# Shaping a minibinder against a betaproteobacterial nucleotidyltransferase

Target nucleotidyltransferase: MSTLPDLRTLLTSLQANGVEYILIGGQSLALHGFPRATEDIDLVVPFDEENGKKIIKSLAFLNSAKDLQSDWFTAEANADEIQNIRVVDDLVVDILFAANGQTYLSLLPHIKTISFNGMSIRTLDIDGLLKTKSDFREKDIVDRSVLLKIKAMSDNNS

Starting 80-residue minibinder: MKKKKKKKKFKNALLLKLKKLPNGEYKPIYILITGKYAKKEAKRLKKKLENGEIIILPFFESDDPEEVEKIVEEIIKKYQ

The binder's second strand pairs, backbone to backbone, with target N84, R86 and V88. Beside this strand, the target presents hydrophobic L68 and W72, polar N63 and S64, and acidic residues including D67, D71, D80 and D90. All structures and outcomes here are computed predictions, not laboratory measurements.

## The pairing strand and its neighbours

Q: What do Y26E, I33L, A38F and K46E do to the starting design?

A: Together they are predicted to improve binding. On the pairing strand, L33 keeps isoleucine's contact with target W72 and also reaches I85, perhaps fitting that hydrophobic surface better. Loop residue 38 still only grazes target Q83, positions 26 and 46 make no lasting contact, and binder K36 loses its bonds to target D80 and E81. No single substitution can be credited, and all four carry forward.

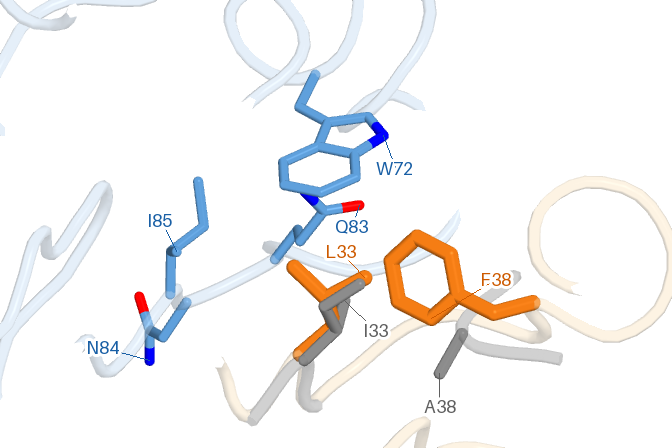
I33L and A38F near target W72, Q83 and I85, with old side chains gray, new ones orange and target residues blue. In every panel, a dashed line is a polar contact in that particular model; the text goes by what most predictions agree on, which may be fewer bonds.

Q: What happens with K27G in the pairing strand and E69A in the second helix?

A: This variant is predicted to bind far worse than the best design so far, and cannot be placed reliably. It gives up K27's salt bridge to target D90, while binder E69 has no steady contact to lose. Charge need not be the cause, since flexible glycine may weaken the strand.

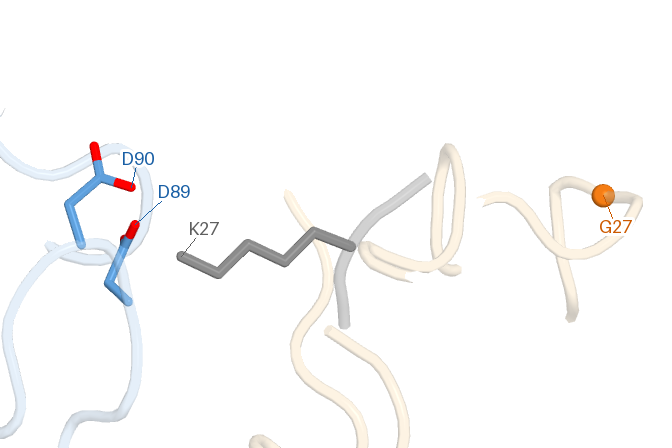
K27G beside target D89 and D90.

Q: How do I29H, I31L and T34H fare, along with P65Y in the second helix?

A: They are predicted to impair binding severely, leaving no dependable bound structure. Beforehand, I29 rests against target N63 and D89, I31 against S64, D67 and L68, and T34 hydrogen-bonds to N84. These three binder residues are beta-branched, a shape that suits strands, so replacing them may disturb both pairing and packing.

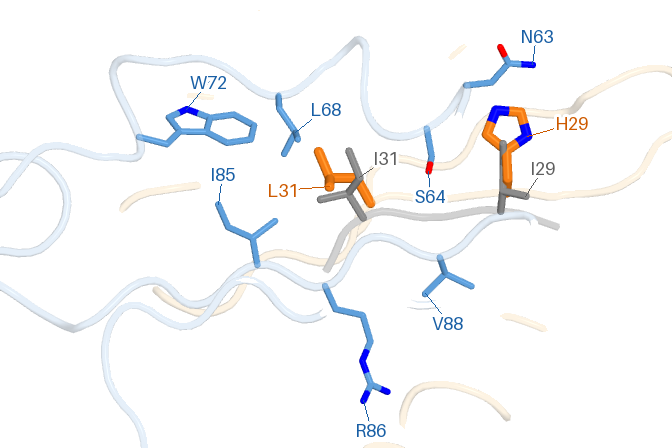
I31L and I29H with target N63, S64, L68 and W72.

Q: What about K17R and L18P in the first strand, combined with I29P and F38P?

A: The variant is predicted to bind much worse, and its position is uncertain. Arginine could in principle keep K17's salt bridge to target D67. The strand prolines are likelier culprits, because proline lacks the backbone NH used in sheet hydrogen bonding.

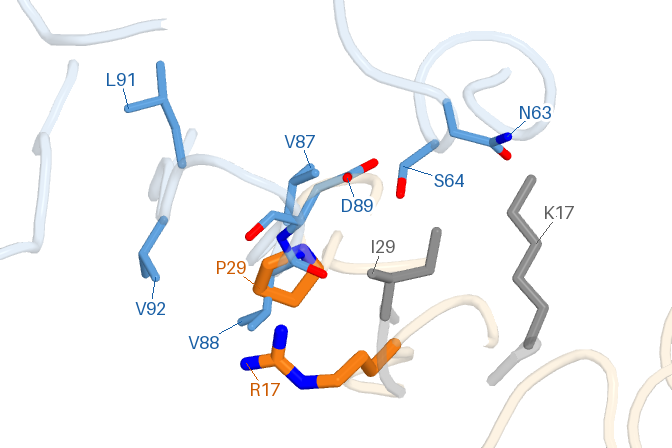
I29P and K17R near target N63, S64, V88 and D89.

Q: What follows from K17L and K19Y, both in the first strand?

A: The pair is predicted to impair binding greatly, with no trustworthy placement. In the best design so far, K17 bonds to target N63 and D67, and K19 pairs with D90. Uncharged replacements cannot form salt bridges, which may explain the result.

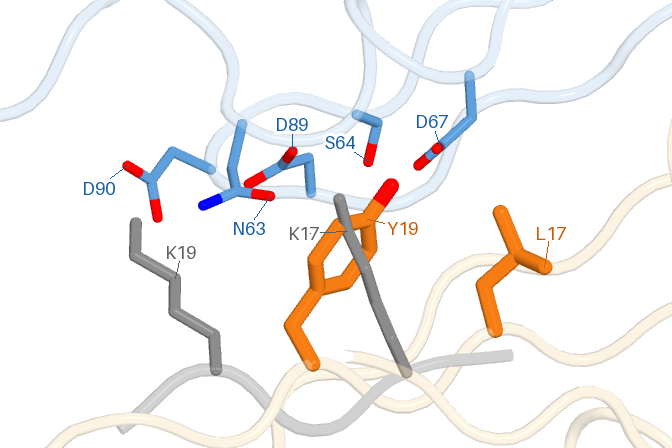
K19Y and K17L with target N63, D67 and D90.

Q: How does the binder respond to K11N, K19R, I31Y and L32Q?

A: It is predicted to bind far worse, and its new contacts are unresolved. Asparagine removes the charge that pairs loop residue K11 with target E81, and tyrosine may be too large for I31's place against target L68. L32 bonds to target R86 through its backbone and K19R keeps its charge, so their effects are harder to infer.

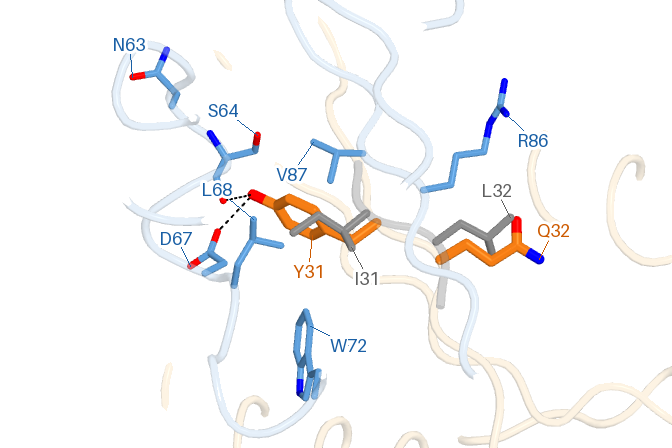
I31Y and L32Q among target S64, D67, L68 and R86.

Q: What if I29P and F38P are made on their own?

A: Again the variant is predicted to bind much worse, without a reliable bound arrangement. This pair therefore does harm even without K17R and L18P. Proline at 29 may distort the strand just where binder Y30 pairs with target V88, though F38P could contribute.

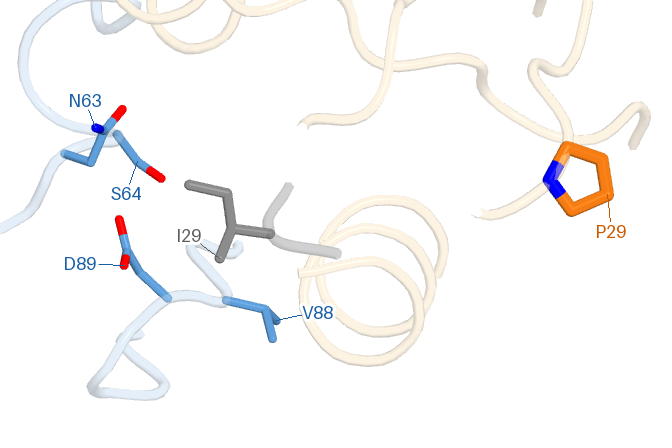
I29P beside target N63, S64, V88 and D89.

Q: What is the effect of L33D with the loop substitution K36R?

A: They are predicted to impair binding sharply, and no convincing complex emerges. Aspartate puts a charge where L33 meets hydrophobic target W72 and I85, probably at a high cost in shedding water. K36 only brushes target A77, E81 and Q83, making its conservative replacement a weaker suspect.

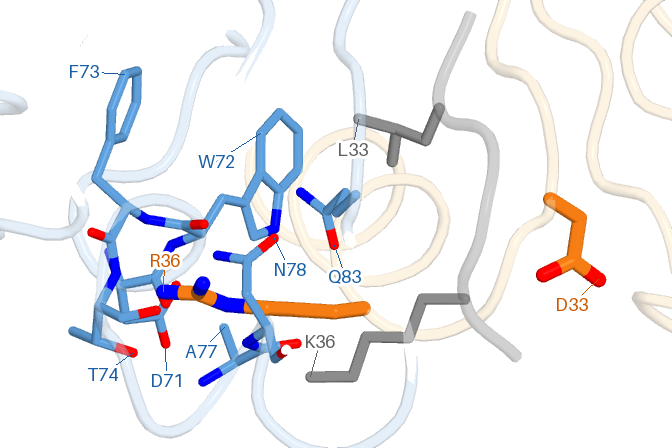
K36R and L33D near target W72, A77 and Q83.

Q: Where do K11T, I29P, L33F and K43E lead?

A: This design is predicted to bind far worse, with its placement in doubt. It shares I29P with earlier unfavourable variants, but also removes K11's salt bridge to target E81 and enlarges the side chain facing target W72. Binder K43, in the first helix, has no lasting contact beforehand.

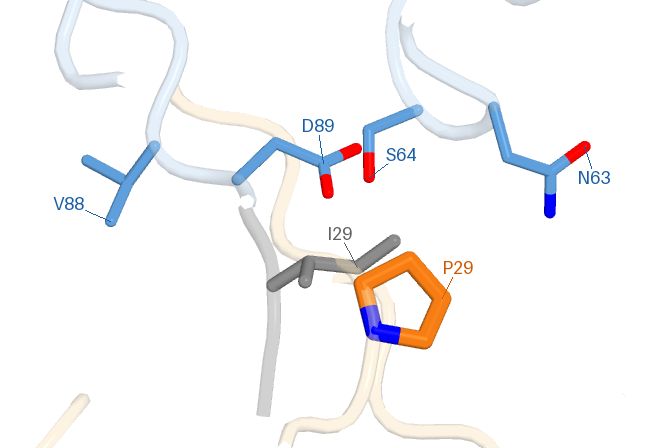
I29P with target N63, S64, V88 and D89.

Q: And K11L, I29Q, F38D and E66K?

A: These are predicted to impair binding heavily. Q29 hydrogen-bonds to target N63 and D89, but binder K17 loses its own bond to N63. The salt bridge from position 11 to target E81 disappears, as do faint contacts from positions 38 and 66. The new hydrogen bonds apparently do not repay the losses.

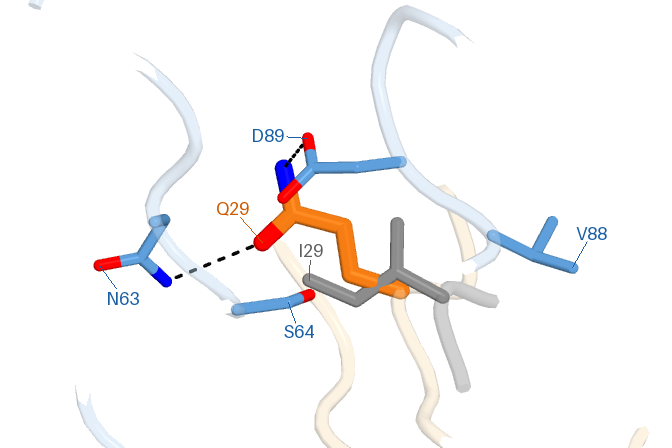
I29Q near target N63, S64 and D89.

## The loop after the pairing strand

Q: What comes of the loop substitutions K6N and Y37I?

A: The variant is predicted to bind far better, and both substitutions are kept. Position 6 has no steady contact before or after, while I37 lightly touches target Q83 where tyrosine has no stable partner. The benefit may be indirect: binder K36 regains its salt bridge to target D80 and adds a backbone hydrogen bond to Q83, and binder I31 reaches target W72.

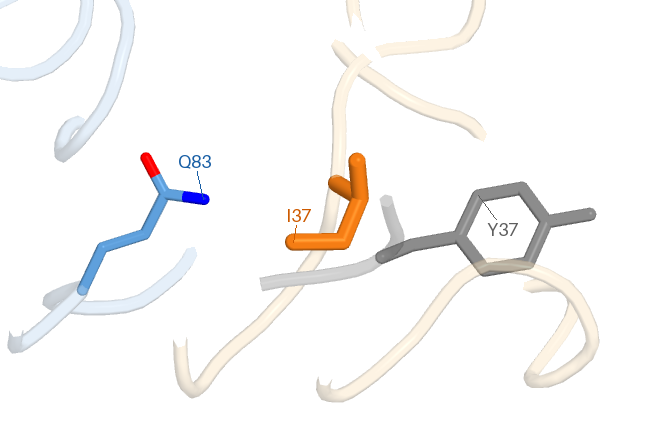
Y37I beside target Q83.

Q: How does this design take L15F in the first strand together with I37T?

A: It is predicted to bind much worse. F15 lies against target W72, which leucine only skims, and T37 grazes target Q83 just as isoleucine does. These contacts do not explain the decline.

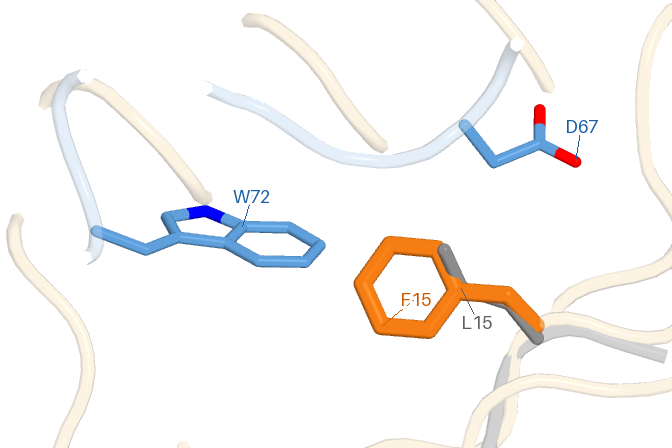
L15F with target D67 and W72.

## Along the strand, from target D90 to W72

Q: What do K27E and the second-helix substitution I76V bring?

A: They are predicted to improve binding, and both carry forward. E27 trades a salt bridge with target D90 for a close approach of like charges, while position 76 makes no steady contact. The contacts offer no reason for the gain, but suggest that this salt bridge is dispensable.

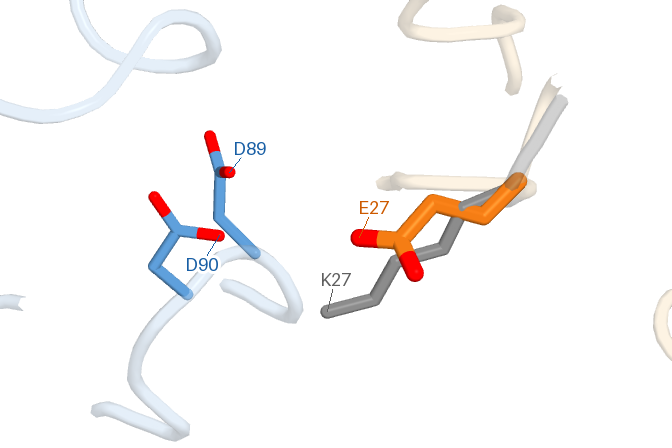
K27E beside target D89 and D90.

Q: What happens when the pairing strand receives I31M and T34H?

A: The variant is predicted to bind far worse than the best design so far. M31 exchanges contact with target S64 for V87. H34 leans on target Q83 and N84 but lacks threonine's hydrogen bonds to N84, and binder K36 loses its salt bridge to target D80. Despite added packing elsewhere, this end of the strand may be less well anchored.

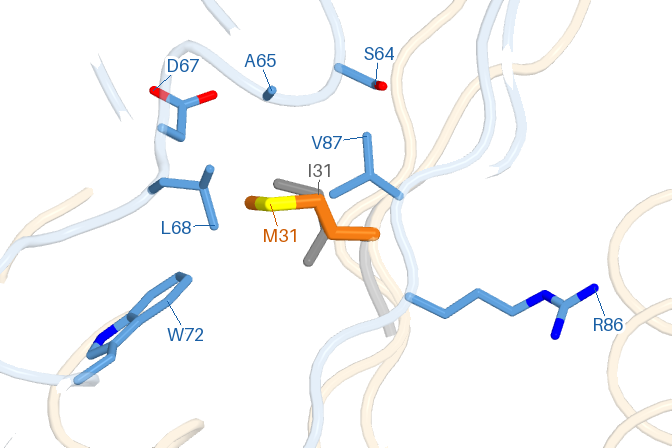
I31M among target S64, D67, L68, W72 and V87.

Q: How do K17R, I29A and L33Y fare with E41S in the first helix?

A: They are predicted to impair binding greatly. R17 keeps the salt bridge to target D67, but loses the hydrogen bonds to N63 and nears positively charged K66. The smaller A29 no longer reaches target N63. S41 gives up target W72 for Q69 and D71, while binder R44 loses both of those partners. New contacts, including Y33 with target I85, seem insufficient to compensate.

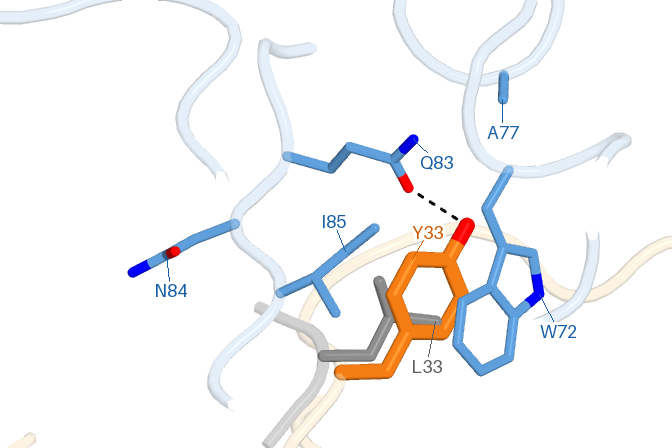
L33Y near target W72, Q83 and I85.

Q: What results from I29Y with E66H in the second helix?

A: This variant is predicted to bind worse. Y29 adds contact with target S64, but binder K17 loses its hold on target N63, possibly displaced by the larger ring. Position 66 also loses a faint contact with target R137.

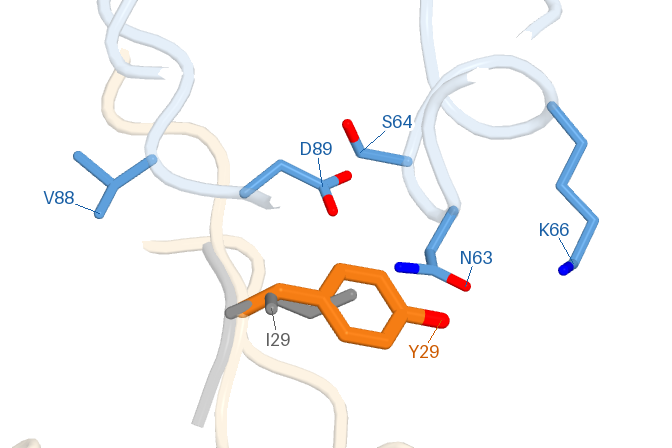
I29Y with target N63, S64 and D89.

## The whole interface

The best design overall carries K6N, Y26E, K27E, I33L, Y37I, A38F, K46E and I76V, and is predicted to bind far better than the start, with a confidently modelled interface.

Final sequence: MKKKKNKKKFKNALLLKLKKLPNGEEEPIYILLTGKIFKKEAKRLEKKLENGEIIILPFFESDDPEEVEKIVEEIVKKYQ

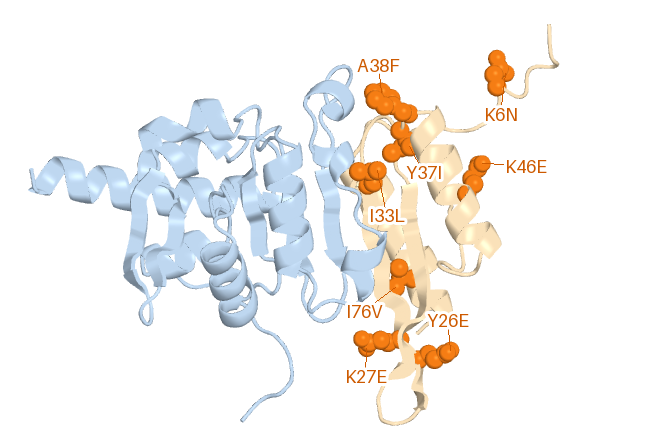
The final complex, with the target pale blue, the binder pale orange and side chains that differ from the start as orange spheres.

The predictions favor a binder strand whose residues 30, 32 and 34 pair with target V88, R86 and N84. Along it, they favor medium-sized aliphatic side chains: I29 against target N63 and D89, I31 against L68 and W72, and L33 against W72, followed by a hydrogen-bonding threonine at 34.

Around the strand, they favor positive side chains facing target acids: K11 with E81, K17 with D67, K19 with D89 and D90, K36 with D80, and R44 with D71. Binder K17 also hydrogen-bonds to target N63, and binder E41 to target W72. Isoleucine appears to suit loop position 37, and position 27 need not be positive.

Because the substitutions come in groups, the warnings are inferences: avoid proline or glycine in the strands, a charge at 33, bulky rings at 29, 31 or 34, and extra contacts gained at the expense of the existing hydrogen bonds to target N63 and N84.